The target was ribosomal RNA large subunit methyltransferase H from Prochlorococcus.

Target sequence: MINISHYKIIAVGKIKKLWIQEGIEMYRKRLPGLEIVEIKEKNKRKEEHTIKEIIGKNETLVTLNENGQSFTSTQLATKLLNSYNQKIFFVIGGASGLSPSINNSASWQLSLSPLTFPHEIARLLLIEQLYRAKNITQGGPYHKG

Starting antibody Fv, with heavy (HC) and light (LC) chains each numbered sequentially: VH: EVQLQQSGPVLVKPGASVKISCKASGYTFTGWAMHWVRQSNGKSLEWIGRIVPGTGTTSYKHNFKDKASLTVDKSSSTAYMELHSLTSEDSAVYYCARESDGYWGQGTTLTVSS VL: QAVVTQESALTTSPGETVTLTCRSSTGIETLRYYANWVQEKPDHLFTGLIAGTSFRYPGVPARFSGSLIGDKAALTITGAQTEDEAIYFCALNYNNQLVFGGGTKLTVL

Co-folded model of the target and the binder:
Amino acid sequence: MINISHYKIIAVGKIKKLWIQEGIEMYRKRLPGLEIVEIKEKNKRKEEHTIKEIIGKNETLVTLNENGQSFTSTQLATKLLNSYNQKIFFVIGGASGLSPSINNSASWQLSLSPLTFPHEIARLLLIEQLYRAKNITQGGPYHKG
Amino acid sequence: EVQLQQSGPVLVKPGASVKISCKASGYTFTGWAMHWVRQSNGKSLEWIGRIVPGTGTTSYKHNFKDKASLTVDKSSSTAYMELHSLTSEDSAVYYCARESDGYWGQGTTLTVSS
Amino acid sequence: QAVVTQESALTTSPGETVTLTCRSSTGIETLRYYANWVQEKPDHLFTGLIAGTSFRYPGVPARFSGSLIGDKAALTITGAQTEDEAIYFCALNYNNQLVFGGGTKLTVL
């Protein structure tokens, strides 16, 4: 099964829309141990520095990027089960996206869709997909094939 | 379908170096770590190390840090393991495996003999 | 220095349920989350069966299941078949490394 307590989301910017905050909180309550770190939106250089200070060395970095690797929900669950580092840092950029330097440092890049989403929606979607992956690996009823 | 095709068997003398290849197909090569494992006489398995193809980052079991060097060629979707300063104790079957246990190569037999 | 311990050999018969176990010096959290099961058939044919202690890989027959039983990770074969005769390795993901057990030779008579 997936150990959610070893996952951290680093997100640039605040969630301003109440309905998105409520959606995120609904899934967070079902993902005990998931840590979400918001950092202030600044220029990409300052954001990169802050992100690198949080991640440290030898951790699995996954950036969200529309041009990243696409997965089915089952493939994503399998990918997460096979993580050799046990800790995974998911990074979501702000309105201007992530710097090329951060993306090139990623162990792998995750595409939720070839479509472009606002960062607030991308955060909600990521959290929902983590909950779905947990359920897939535990045989829960949430994922219906 | 996912396939890992390894290079053929190798016979070398003590002190030599050898490079074993593992060509991947049927998946996005840079999206998955590649592990290397050996099976000595009998049934025991030893983890040698792993490489993250996207960054080239490697990790090794301590006793293999000076024995093995892991690399990738992203353009050919091929992982490599170079083994150095070979002795008869290094005779084994060597495997590549995607993400440790899902998909395995067919094995490469290494024989180190005088 | 993790040590992973498995039965060296087990014998079962077609149609029987058999359980292989995996014990570790690393404590129960490693066994709860990070046990993997790999099957070795003749001609060095390795296939992953179970990841994350209980997740069966797609395409693996439903008779294979993984669980935590007491202080051990377990691979259960419900209704063993003659083609299940193989060596089964437990592998633990611990401290960014894989640690293999000695393997269990399963004989189906």

All structures and effects described here were computed, and none rests on a binding measurement.

The first mutant carried HC T55→N in CDR-H2, where the threonine only grazed target residues N104 to S107. It was a better predicted binder and became the baseline. The asparagine hydrogen-bonded to the backbone of target S105 and rested against A106, probably because its amide reached farther than threonine's hydroxyl.

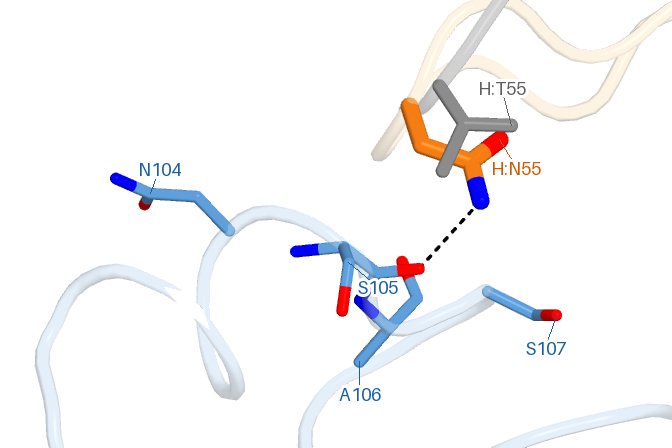
HC T55→N beside target N104 to S107, with the old side chain gray, the new one orange and target residues blue. Each close-up shows one of several predicted models, with close polar atoms joined by dashes; some don't hold up in repeat predictions, and the text doesn't count them.

HC R50→S shortened a CDR-H2 side chain that lay against target Y84. This swap was expected to help and was carried forward. Serine still touched Y84, HC S59 joined it, and LC Y34 and N93 engaged target Q86, although backbone hydrogen bonds to Q69 and Y84 were lost. The smaller residue may have let its neighbors resettle in this particular baseline.

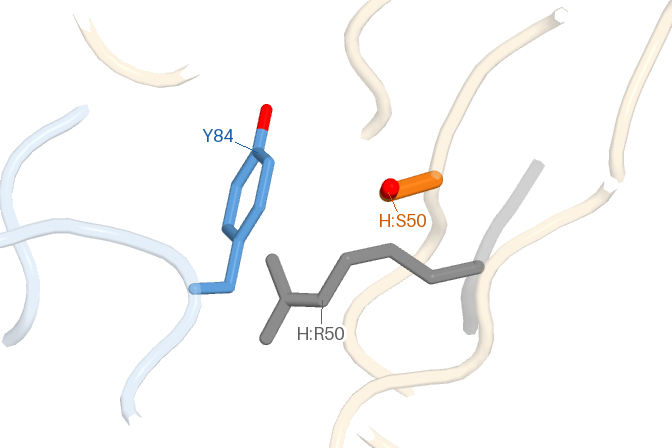
HC R50→S with target Y84.

In CDR-L3, LC N93→T replaced a residue whose backbone hydrogen-bonded to target Q86. The result was a poorer predicted binder, so the baseline stood. Threonine hydrogen-bonded to target Y84 and touched N85, but the Q86 bond disappeared, HC A33 and S50 left Y84, and HC N55 left A106. The new contacts may have come at the heavy chain's expense.

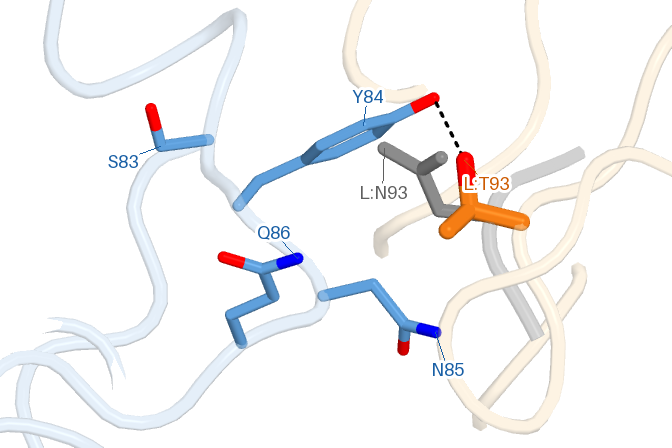
LC N93→T with target S83 to Q86.

LC R32→D reversed the charge of a CDR-L1 residue that just brushed target M1. The swap was expected to hurt badly and was dropped. No reliable placement of the antibody emerged, leaving no contacts to explain so large an effect.

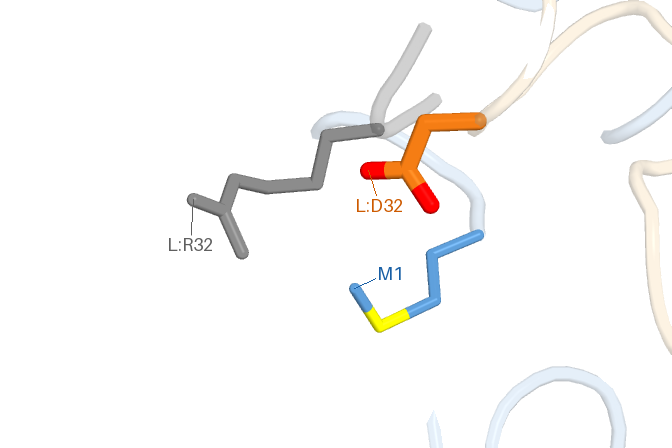
LC R32→D with target M1.

The next mutant combined LC S54→N/Y57→H in CDR-L2. S54 had scarcely reached target M1 and T137, while Y57 lay against T78 and N82 and hydrogen-bonded to the latter. Predicted binding was essentially unchanged, and neither swap was kept. N54 bonded to the backbone of M1, whereas H57 retained only a faint contact with N82. A gain and a loss may have canceled, or both may have mattered little.

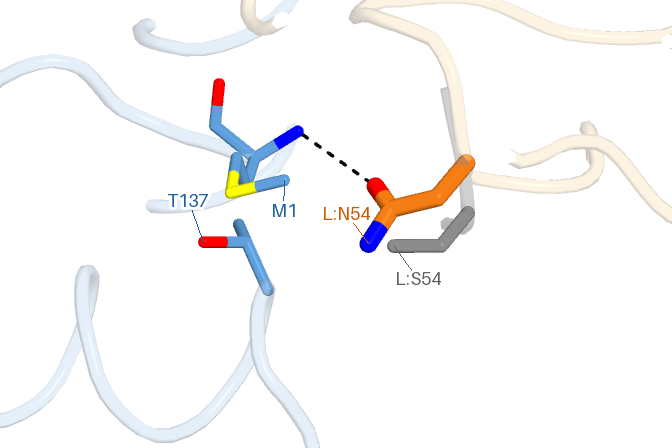
LC S54→N with target M1 and T137.

HC G54→D added an acid to CDR-H2, where glycine had sat loosely beside target N104, A106 and S107. This mutant was a poorer predicted binder and was set aside. Aspartate leaned on target S107 and W108 without forming a hydrogen bond, and HC A33 lost Y84. Partly burying a charge with no partner plausibly cost more than the added contact returned.

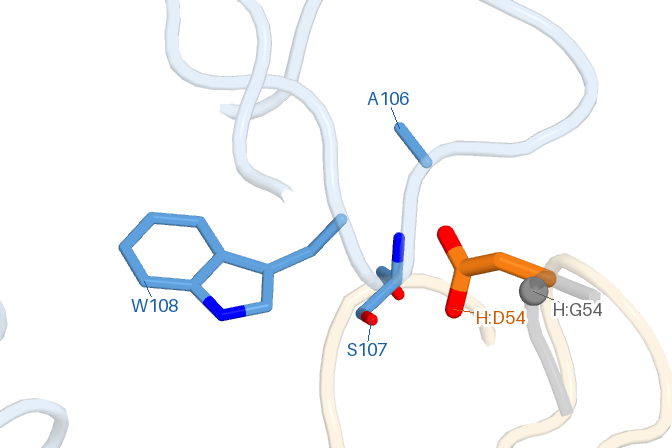
HC G54→D with target A106, S107 and W108.

HC G54→N/LC F55→Y changed the same glycine along with a CDR-L2 phenylalanine resting on target L81 and T137. Together the swaps were expected to help, and both entered the baseline. HC N54 hydrogen-bonded to the backbone of target N103 and A106, HC N55 also bonded to A106, and LC Y55 kept the old ring's contacts. Unlike aspartate, asparagine can donate hydrogen bonds to backbone carbonyls, which offered a plausible explanation, but neither swap was tested alone.

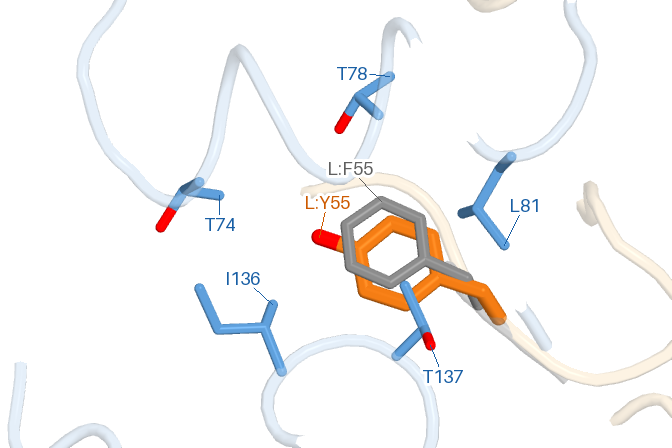
LC F55→Y with target T74, T78, L81, I136 and T137.

HC G31→R put a long side chain on a CDR-H1 residue whose backbone hydrogen-bonded to target K79. A far poorer predicted binder resulted, and it was discarded. Arginine preserved that bond, touched target Q69 and F71, and bonded to the backbone of S70. However, HC W32 lost F71, and HC N54 and N55 lost contacts with N103 and S105. Its bulk probably displaced neighbors that were already well seated.

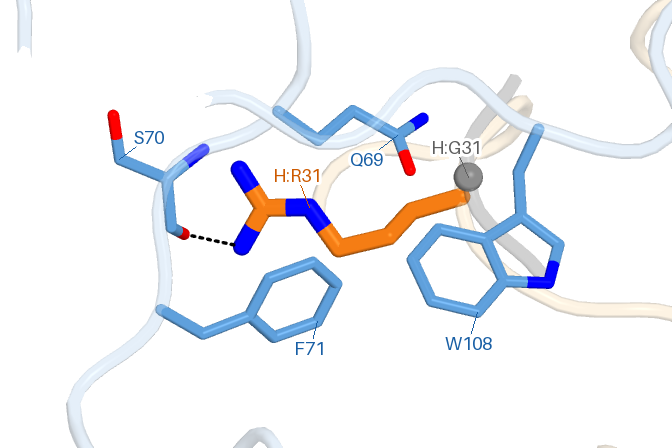
HC G31→R with target Q69, S70, F71 and W108.

HC S50→R restored the original arginine where serine by now only skimmed target Y84. This was expected to make little difference, and serine stayed. Arginine settled against Y84 while HC H35 lost it, apparently an even trade. Serine's earlier advantage therefore seemed to depend on the surrounding residues.

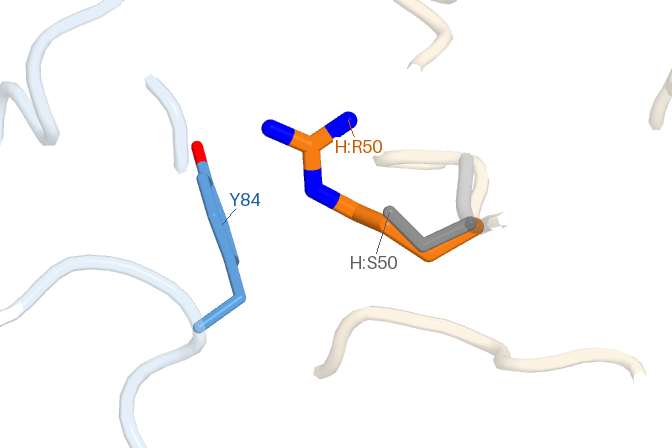
HC S50→R with target Y84.

LC Y57→F removed the hydroxyl from a ring that, in this baseline, rested only on target T78. The mutant was neither a better nor a poorer predicted binder and was not adopted. Phenylalanine touched both T78 and N82, suggesting that the hydroxyl was dispensable.

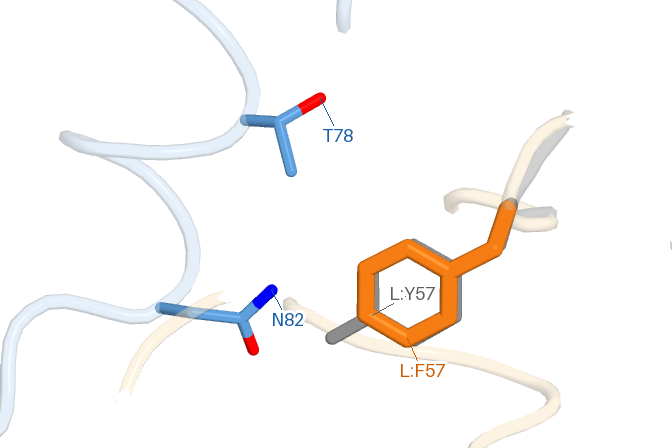
LC Y57→F with target T78 and N82.

With LC N96→G, CDR-L3 lost a side chain that had lain against target N85. Predicted binding held about level, so the baseline was retained. Glycine made only glancing contact with Y84 and N85, while HC H35 left Y84 and HC N55 regained A106. The asparagine probably contributed little.

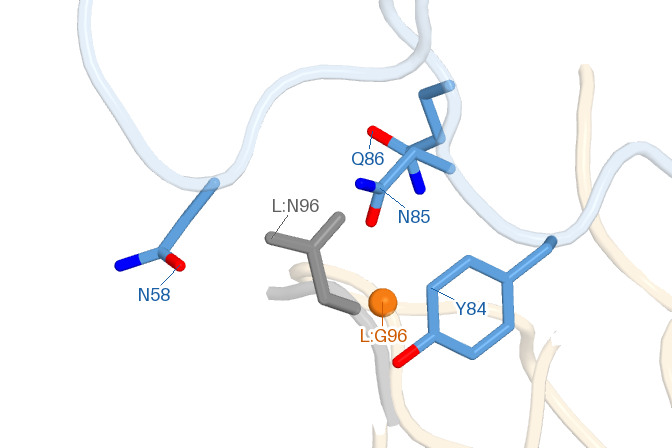
LC N96→G with target N58, Y84, N85 and Q86.

LC G52→W placed the largest side chain in CDR-L2, at a glycine whose backbone hydrogen-bonded to that of target M1. This swap was expected to hurt severely and was rejected. The complex could not be modelled with confidence, so the reason remained uncertain, but such a close backbone approach probably left no room for an indole ring.

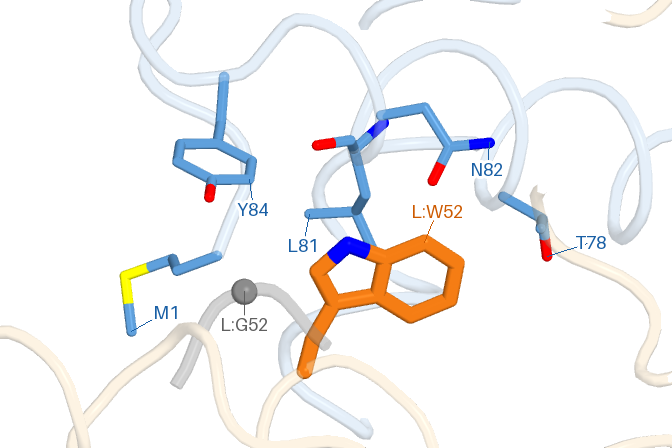
LC G52→W with target M1, T78, L81, N82 and Y84.

HC T28→G/LC N93→P altered a CDR-H1 threonine touching target Q69 and the asparagine that now hydrogen-bonded to target N82 and Q86. The pair was expected neither to help nor to hurt, and was not carried forward. Glycine nearly lost Q69, and proline gave up the hydrogen bonds to sit against Y84. New contacts from HC W32 to target Q75 and HC N54 to Q109 may have compensated. The Q86 bond was thus apparently not essential, and its loss alone could not explain the earlier threonine result.

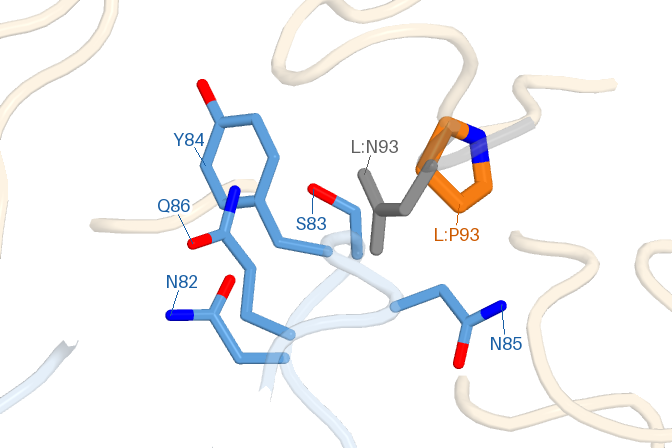
LC N93→P with target N82 to Q86.

HC D101→R/LC N36→S changed a CDR-H3 aspartate that hardly reached target T78 and a CDR-L1 asparagine hydrogen-bonded to target N82. The mutant was a poorer predicted binder, and the baseline remained. Arginine took over bonding to N82, while serine made no lasting target contact. The replacement bond may have been less favorable, or the charge reversal costly, but the two swaps could not be separated.

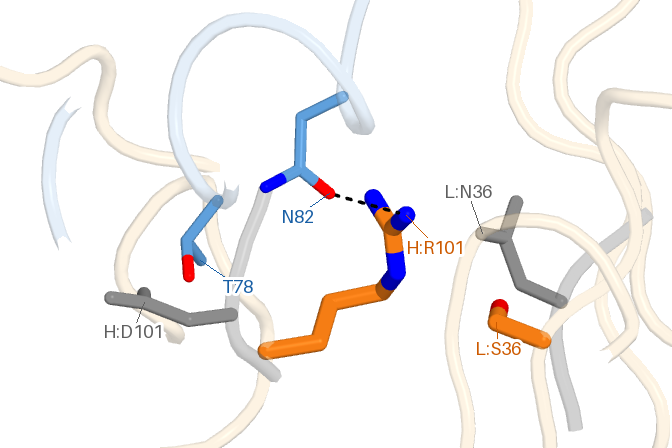
HC D101→R/LC N36→S with target T78 and N82.

The best design overall carried HC R50→S/G54→N/T55→N and LC F55→Y. It was a far better predicted binder than the start, although its modelled interface was only moderately certain.

Final sequence: VH: EVQLQQSGPVLVKPGASVKISCKASGYTFTGWAMHWVRQSNGKSLEWIGSIVPNNGTTSYKHNFKDKASLTVDKSSSTAYMELHSLTSEDSAVYYCARESDGYWGQGTTLTVSS VL: QAVVTQESALTTSPGETVTLTCRSSTGIETLRYYANWVQEKPDHLFTGLIAGTSYRYPGVPARFSGSLIGDKAALTITGAQTEDEAIYFCALNYNNQLVFGGGTKLTVL

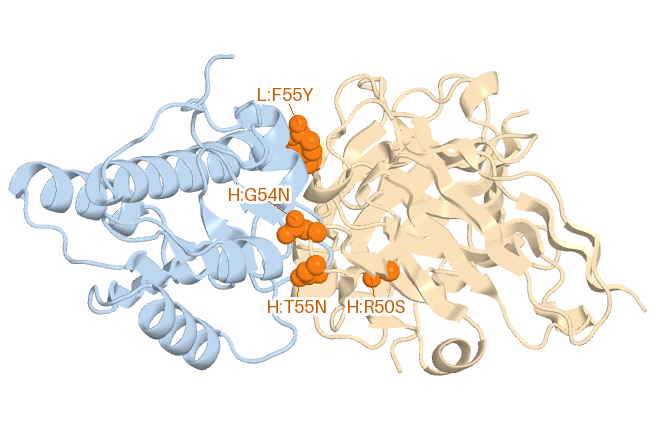
The final complex, with the target pale blue, the binder pale orange and side chains differing from the start as orange spheres.

Overall, the predictions favored neutral amides in CDR-H2 facing the target backbone from N103 to A106, most clearly at HC 55 and, with shared credit, at HC 54. The modelled interface also rested on positions never varied: the acid HC E99 paired with target K79, HC S100 bonded to the backbone of K79 and N82, HC A33 and H35 met Y84, and the aromatics HC W32 and LC Y33 and Y34 covered F71, the N-terminus and Q86. An aromatic ring at LC 55 lay against target L81 and T137.

The predictions also favored keeping glycine at HC 31 and LC 52, where the binder's backbone met the target, along with arginine at LC 32 and, tentatively, HC D101 and LC N36. HC 50, LC 57 and LC 96 were more forgiving. The swaps predicted to be worth avoiding were bulky residues at those two glycines, aspartate at LC 32 or HC 54, and threonine at LC 93.